A protein surface that mixes hydrocarbon with charge poses two problems at once: a binder must cover the nonpolar patches while leaving nearby polar groups with either a partner or access to water. The surface here is a largely helical face of a bacterial winged helix-turn-helix transcriptional regulator, and the binder is a 122-residue nanobody, numbered sequentially along its chain.

Target sequence: MGIDHESSTPLYVQLAALLRAQIEDGTITKRLPSVKTLSQEHGVSHITAERALTTLKDAGLITPVIGKGYYVAGT

Starting nanobody: QVQLQESGGGLVQAGGSLRLSCAASGRTFEVYNFGWFRQAPGKEREFVAAVSALDGRTYNADSVKGRFTISRDNAKNTVSLQMNSLKPEDTAVYYCAAAFLGPVRKSSFSYWGQGTQVTVSS

A model of the two together, with the target as the first chain:
């Protein structure tokens, strides 16, 4: 149900979609998992995890908090 | 944020073809679902076709199934609508639309172009 490593869709797009769904369904309400945690949980590189987070930030769904990571926007 | 600009509209005879193009600018193109909608005079804007960012799956309204094909080109940041076997009933202003990831739904599209006129004559 998570990331499909055999799909031609870039992993960072897949991870961004997954995190967006988790924000929408309430699984993530405040702080997002770290780059390290996402990399370990989903079997993706740190670069992929960071790209996914940056993608969500650029869309306005999450906001960086210096020293604490990313948070769902509006929390 | 993504900005959208349609082109390729015009006058064509029934049975003819047109290819609409939508240039997308702004942030990462590949994380948007794209769609085409149309609005005829006196009618509500209606869904025509969409393509998913996540899996590339396409969706078509029943009225255009088999005649119109949506496609996306992530390298050129463009979305296209190939329209074949055009009918006078296809006459409308055609709008390109975008939605940040998520399920493809008519109500999820937040970014819109200014529209391009397609007129199909008998």
């Amino acid at each position: 149900m998570g990331i499909d490593h055999e799909s031609s869709t870039p992993l960072y797009v897949q991870l961004a979609a997954l995190l967006r769904a988790q924000i929408e369904d309430g699984t993530i309400t405040k702080r997002l998992p770290s780059v390290k945690t996402l990399s370990q949980e989903h079997g993706v590189s740190h670069i992929t995890a960071e790209r996914a987070l940056t993608t969500l930030k650029d869309a306005g769904l999450i906001t960086p908090v210096i020293g604490k990571g990313y948070y769902v926007a509006g929390t | 944020q993504v900005q959208l600009q349609e082109s390729g509209g015009g006058l064509v005879q029934a049975g003819g073809s047109l290819r609409l193009s939508c240039a997308a600018s702004g942030r990462t193109f590949e994380v948007y679902n794209f769609g085409w909608f149309r609005q005829a005079p006196g009618k509500e804007r209606e869904f025509v076709a969409a393509v998913s960012a996540l899996d590339g799956r396409t969706y078509n309204a029943d009225s255009v199934k088999g005649r119109f094909t949506i496609s996306r080109d992530n390298a050129k940041n463009t979305v296209s609508l190939q329209m074949n076997s055009l009918k006078p009933e296809d006459t409308a202003v055609y709008y390109c639309a975008a939605a940040f990831l998520g399920p493809v739904r008519k109500s999820s599209f937040s970014y819109w172009g200014q529209g391009t006129q397609v007129t199909v004559s008998s």

All structures and binding outcomes that follow are computed, and none has been measured.

At the outset, the nanobody's CDR1 loop sets Arg27 against target Asp58, Glu30 against Tyr12, and Val31 against Tyr12 and Thr55. Leu54 in CDR2 meets target Thr9, Gln14 and Ala17. In CDR3, Phe100 lies against target Arg20, Thr55, Leu56, Ala59 and Leu61, while Leu101 covers Ala16 and Ala17. Each candidate is built from, and compared with, the best design so far, called the parent sequence.

## Candidate 1: CDR2 position 55

In the D55G variant, the predicted hold on the target is essentially unchanged. Binder Asp55 only grazes target Thr9. Glycine forms a backbone hydrogen bond to that residue, while binder Leu54 loses its own, and binder Arg105 gains a salt bridge to target Glu24. The aspartate side chain appears dispensable, but the replacement is not retained.

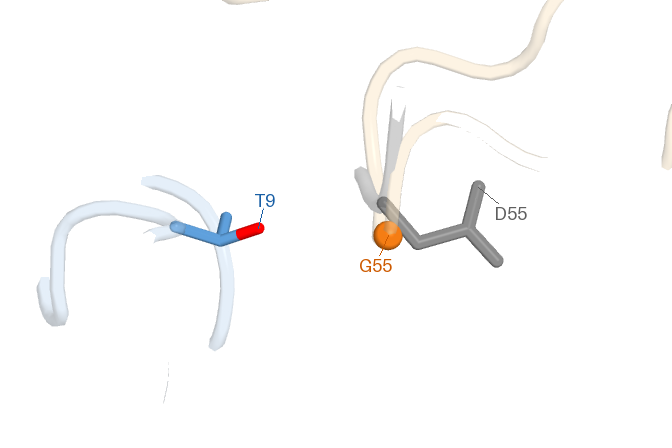
D55G beside target Thr9, with the old side chain gray, the new one orange and target residues blue. In every panel, a dashed line is a polar contact in that particular model; the description keeps to bonds found in a majority of the models.

## Candidate 2: CDR1 positions 27 and 31

Carrying R27Y and V31I, the modelled complex appears far less stable than the parent's. No reliable bound arrangement emerges. Tyrosine cannot reproduce the salt bridge from Arg27 to target Asp58, and isoleucine adds bulk where Val31 meets target Tyr12 and Thr55. Either could be responsible.

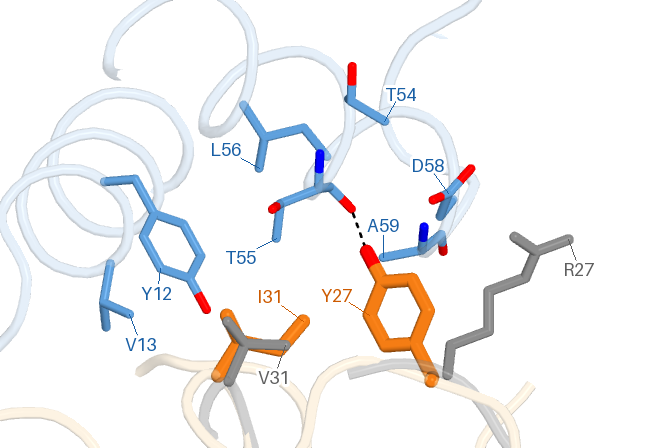
R27Y and V31I near target Tyr12, Thr55 and Asp58.

## Candidate 3: positions 31 and 53

The predicted binding of the V31L, A53L variant parallels that of the parent sequence. Leu31 keeps target Thr55 and exchanges Tyr12 for Val13, while Leu53, like the alanine, merely brushes target Thr9 and Val13. Binder Leu101 takes over contact with target Arg20 from Phe100, and binder Arg27 and Glu30 lose some packing. The extra hydrocarbon seems only to redistribute contacts, and the parent stays.

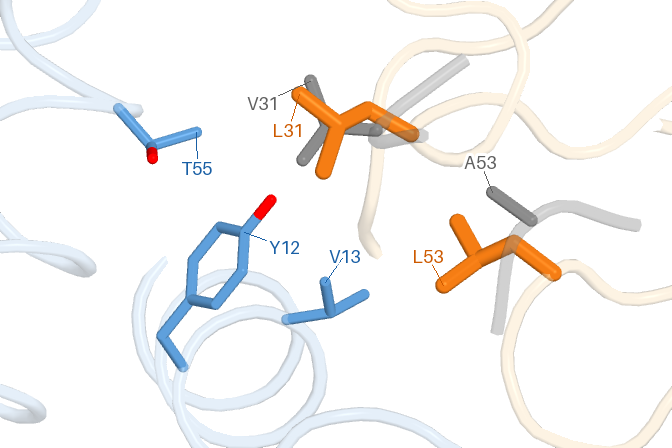
V31L and A53L with target Tyr12, Val13 and Thr55.

## Candidate 4: CDR3 positions 102 and 103

When G102D and P103R are modelled together, the complex is destabilized. The original glycine and proline lie at the fringe of target Arg20, and the variant cannot be placed with confidence. Glycine permits unusual backbone angles and proline restricts them, so replacing both may disturb the loop's shape.

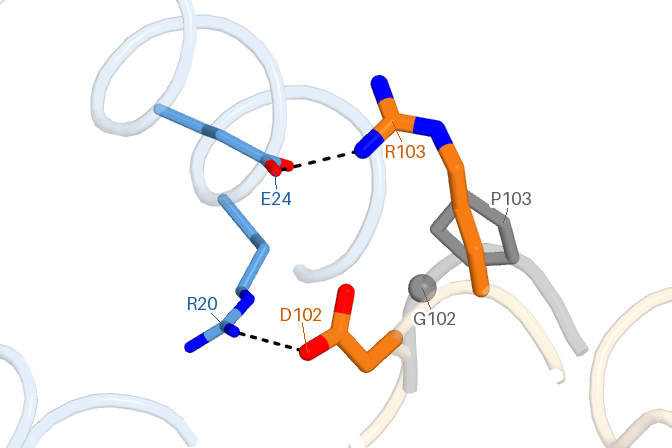
G102D and P103R near target Arg20 and Glu24.

## Candidate 5: CDR1 position 28

With T28E, the computed hold on the target stays about the same. Thr28 scarcely reaches target Tyr12, whereas glutamate rests against the ring, forms a salt bridge with target Arg51 and hydrogen bonds to target Thr55. However, binder Arg27 and Glu30 lose their packing against target Asp58 and Tyr12, respectively. Gains and losses plausibly cancel, and the replacement is set aside.

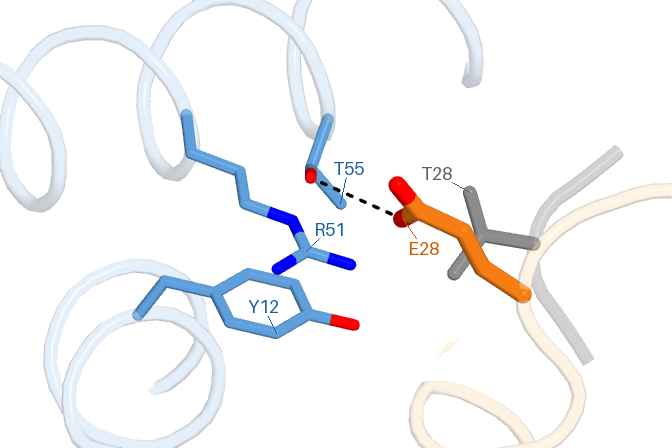
T28E among target Tyr12, Arg51 and Thr55.

## Candidate 6: positions 55 and 101

Carrying D55E and L101D, the predicted complex appears much less stable than the parent's, and its geometry is uncertain. The first replacement lengthens a peripheral acid. The second puts a carboxylate where leucine covers target Ala16 and Ala17. Methyl groups cannot compensate a charge for lost water, which makes L101D the likelier cause, although it is not isolated.

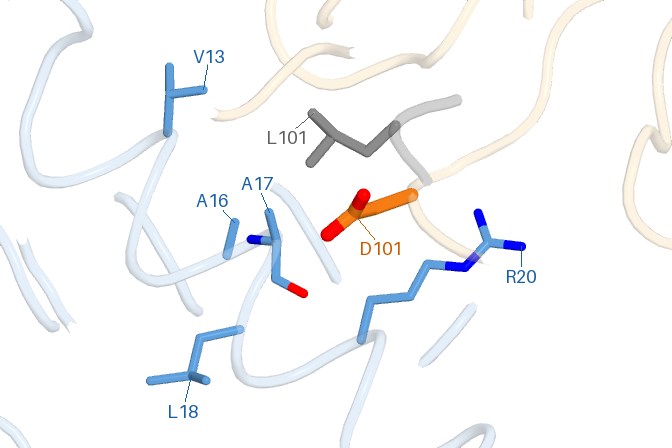
L101D near target Ala16, Ala17 and Arg20.

## Candidate 7: positions 31 and 101

In predicted binding, the V31I, L101D variant falls far short of the parent sequence. The model finds no dependable fit once Val31, beside target Tyr12 and Thr55, and Leu101, over the target alanines, are both altered. Each replacement has already appeared in another unfavorable pair, so the blame remains unassigned.

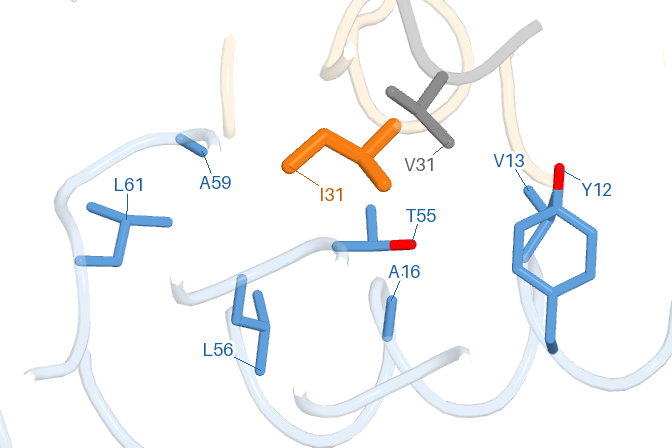
V31I near target Tyr12, Val13 and Thr55.

## Candidate 8: positions 55 and 101

Modelling D55L with L101F leaves the complex greatly destabilized, without a well-defined binding mode. Phenylalanine preserves the nonpolar character of Leu101, but its rigid ring may fit poorly against target Ala16 and Ala17. Exchanging the acid near target Thr9 for leucine could also contribute.

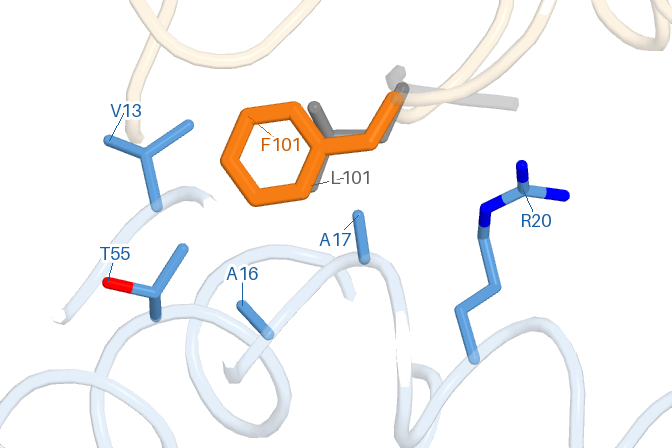
L101F facing target Ala16, Ala17 and Arg20.

## Candidate 9: CDR3 positions 101 and 102

In the L101Y, G102V variant, the expected hold on the target is far weaker, and no trustworthy placement is found. Tyrosine again brings a ring to the target's alanine pair, while valine restricts the backbone at a glycine bordering target Arg20. Crowding and loop strain are both plausible.

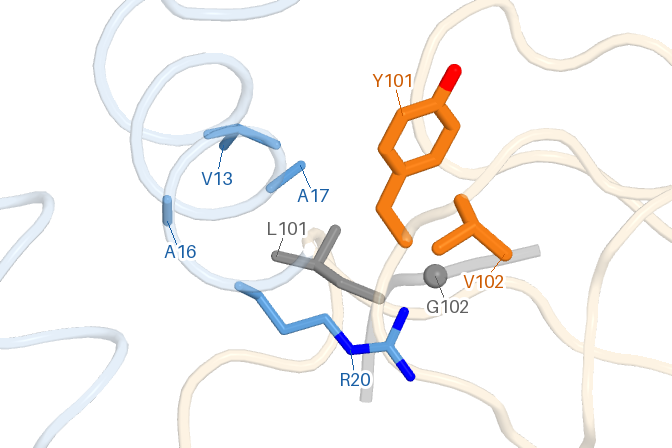
L101Y and G102V near target Ala16, Ala17 and Arg20.

## Candidate 10: positions 55 and 102

Carrying D55S and G102E, the computed complex appears far less stable than the parent's and adopts no convincing arrangement. The original residues make only glancing contact with target Thr9 and Arg20, so lost contacts explain little. Since binder position 55 tolerates glycine, suspicion falls on G102E. Every pair that removes Gly102 fares worse, though none tests it alone.

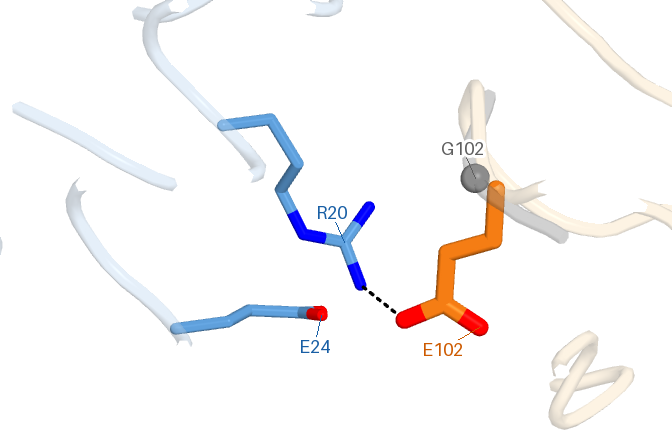
G102E near target Arg20 and Glu24.

## Candidate 11: CDR1 positions 28 and 30

The predicted binding of the T28D, E30N variant outperforms that of the parent sequence. Where threonine makes little contact, Asp28 lies against target Tyr12, hydrogen bonds to it and forms a salt bridge with target Arg51. Asn30 keeps the glutamate's hydrogen bond to Tyr12 but gives up its packing.

Glutamate at binder position 28 also reaches Arg51, yet brings no net gain, so the salt bridge alone may not suffice. The shorter acid may fit better, or a neutral residue at position 30 may avoid repulsion between neighboring carboxylates. Both replacements enter the parent sequence.

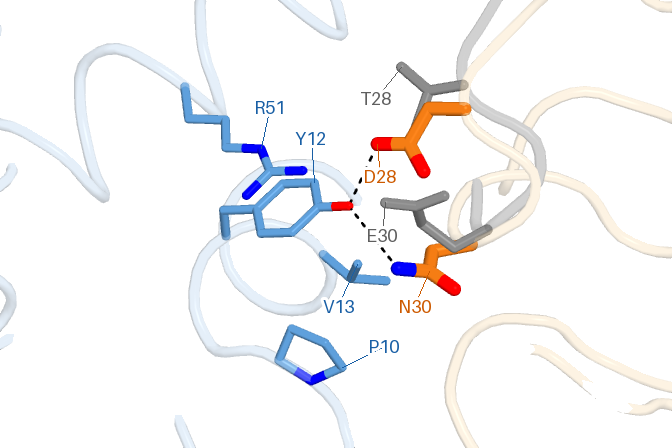
T28D and E30N with target Tyr12 and Arg51.

## Candidate 12: positions 54 and 100

When L54S and F100T are modelled, the complex is severely destabilized and its arrangement is unresolved. Leu54 ordinarily rests on target Gln14 and Ala17, and Phe100 spans target Arg20, Thr55, Leu56, Ala59 and Leu61. Small hydroxyl-bearing side chains would leave much of this surface uncovered. The broad footprint of Phe100 suggests that it is the greater loss, but the pair cannot establish this.

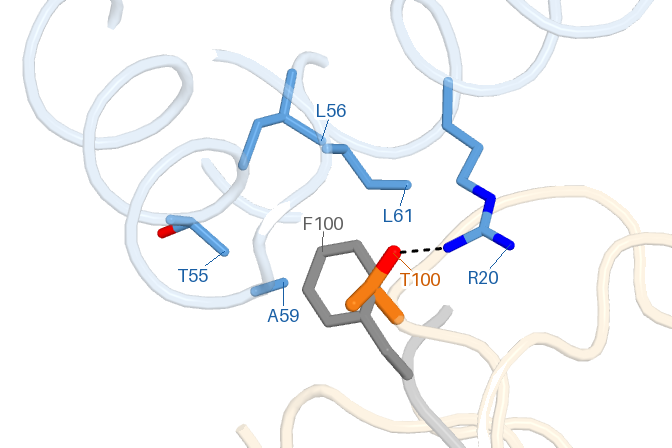
F100T opposite target Arg20, Thr55, Leu56, Ala59 and Leu61.

## Candidate 13: CDR1 position 31

With V31S alone, the predicted hold on the target is much weaker. Valine sits against target Thr55, whereas serine only skims Tyr12, Val13 and Thr55. Elsewhere, binder Asp28 loses its salt bridge to Arg51, Asn30 its hydrogen bond to Tyr12, and Leu101 a backbone hydrogen bond that it makes to target Arg20 in the current parent. A nonpolar side chain here apparently helps seat the binder so that these polar bonds can form.

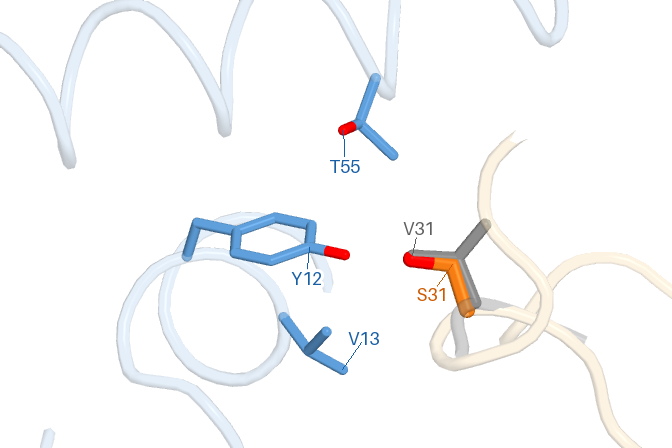
V31S beside target Tyr12, Val13 and Thr55.

## Candidate 14: CDR2 position 54

Carrying L54V, the modelled complex appears about as stable as the parent's. The shorter valine no longer rests on target Gln14 and Ala17, but the backbone hydrogen bond to target Thr9 survives. That side-chain packing seems to contribute little. With no gain, the parent keeps leucine.

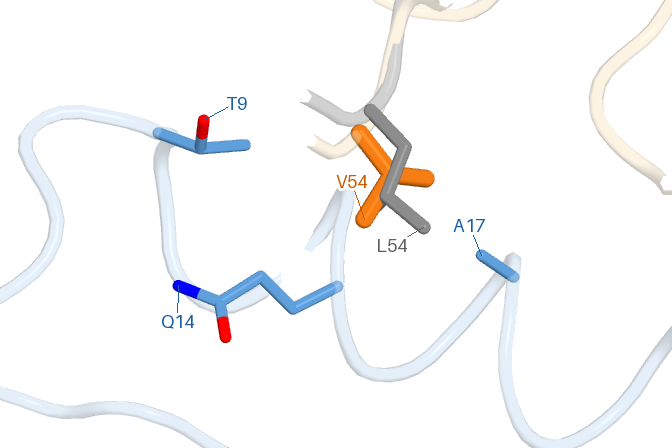
L54V with target Thr9, Gln14 and Ala17.

## Candidate 15: CDR1 position 28

The D28R variant is predicted to underperform the parent sequence by a wide margin, and no credible complex is obtained. Aspartate pairs with target Arg51 and hydrogen bonds to Tyr12, whereas arginine brings a long, positive side chain toward a like charge. Repulsion and the loss of those bonds are the likely explanation.

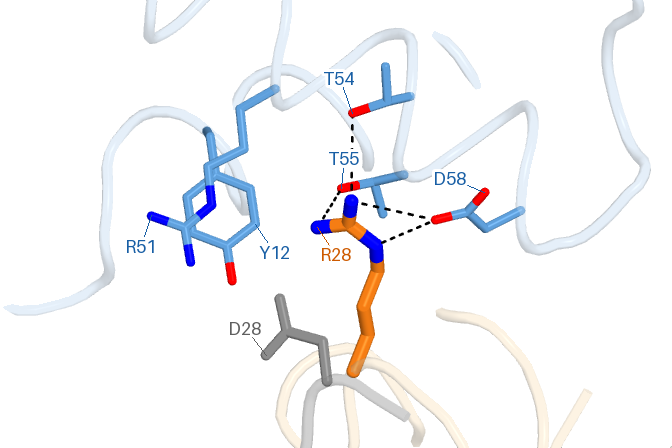
D28R near target Tyr12 and Arg51.

## Candidate 16: CDR3 position 101

When L101I is modelled, the complex is greatly stabilized. Like leucine, isoleucine covers target Ala16 and Ala17 and keeps the backbone hydrogen bond to Arg20. The only addition is that binder Val31 regains contact with target Tyr12, which hardly explains so large an effect. Branching closer to the backbone may steady the loop or fit the helix more snugly without adding volume. Ile101 joins the parent sequence.

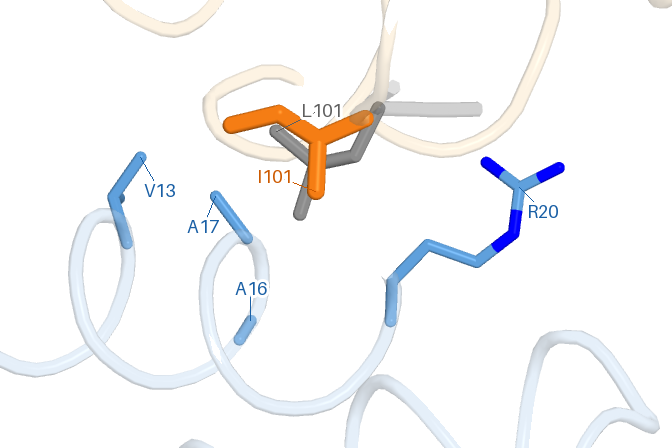
L101I against target Ala16, Ala17 and Arg20.

## Candidate 17: positions 28 and 105

In the D28Y, R105H variant, the computed hold on the target is far weaker. Tyr28 leans on target Arg51, Thr54 and Thr55, but lacks the aspartate's salt bridge and its contacts with Tyr12. His105 finds no lasting partner, whereas arginine pairs with target Glu24. Binder Arg27 also loses its packing against Asp58, and Asn30 its hydrogen bond to Tyr12. Aromatic contact apparently cannot repay these combined losses.

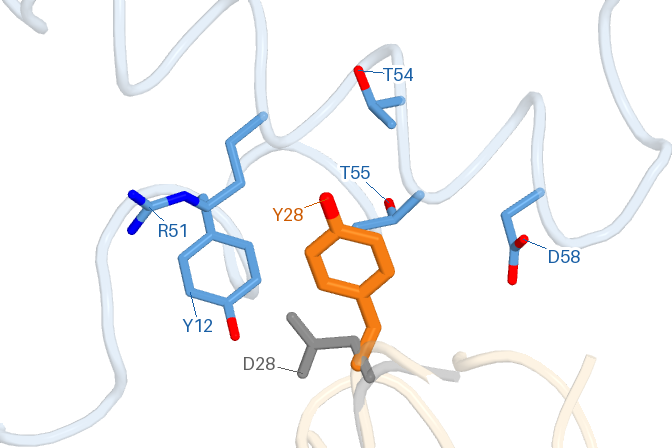
D28Y among target Tyr12, Arg51, Thr54 and Thr55.

## Candidate 18: positions 28 and 101

Carrying D28L and I101W, the predicted complex appears much less stable than the parent's, with no settled orientation. Leucine offers neither a charge for target Arg51 nor a side-chain hydrogen bond for Tyr12. Tryptophan may be too large for the place that isoleucine occupies over target Ala16 and Ala17. Their separate costs are unknown.

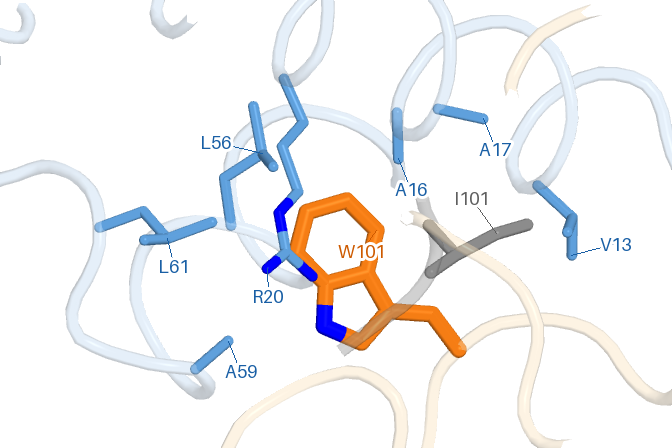
I101W near target Ala16, Ala17 and Arg20.

## What the target asks of a binder

The best design overall is candidate 16, which carries T28D, E30N and L101I. It is predicted to bind far better than the starting nanobody, through a confidently modelled interface.

Final sequence: QVQLQESGGGLVQAGGSLRLSCAASGRDFNVYNFGWFRQAPGKEREFVAAVSALDGRTYNADSVKGRFTISRDNAKNTVSLQMNSLKPEDTAVYYCAAAFIGPVRKSSFSYWGQGTQVTVSS

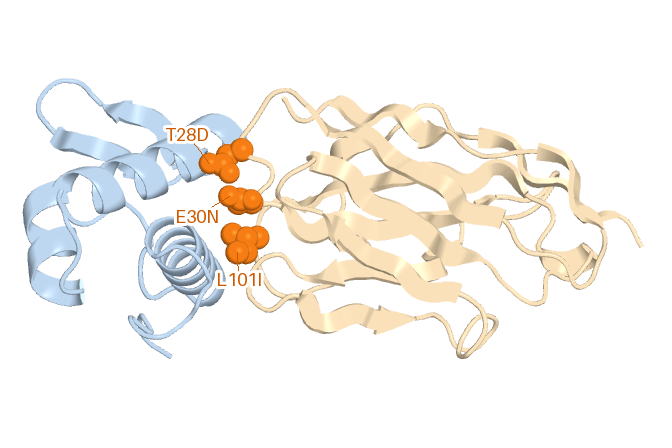
The whole final complex, with the target pale blue, the binder pale orange and the side chains that differ from the start as orange spheres.

The predictions favor a nonpolar center of carefully chosen shape. Binder position 101 does best with isoleucine over target Ala16 and Ala17, its backbone bonded to Arg20. Phe100 supplies a broad ring for the patch around target Leu56, Ala59 and Leu61, although it is never replaced alone. Position 31 suits a modest aliphatic side chain against target Tyr12, Val13 and Thr55: valine serves, and leucine is tolerated alongside A53L.

Around this center, they favor complementary polar groups. Aspartate at binder position 28, together with asparagine at 30, engages target Arg51 and Tyr12. Binder Arg105 pairs with target Glu24, and Arg27 rests against target Asp58. CDR2 seems more forgiving, accepting valine at 54 or glycine at 55 while a backbone bond to target Thr9 persists.

The clearest replacements to avoid are serine at binder position 31 and arginine at 28, each strongly unfavorable on its own in the models. Evidence from pairs also argues, less firmly, against an acid or aromatic ring at 101, isoleucine at 31, a bulky uncharged residue at 28, a small polar one at 100, and any loss of Gly102.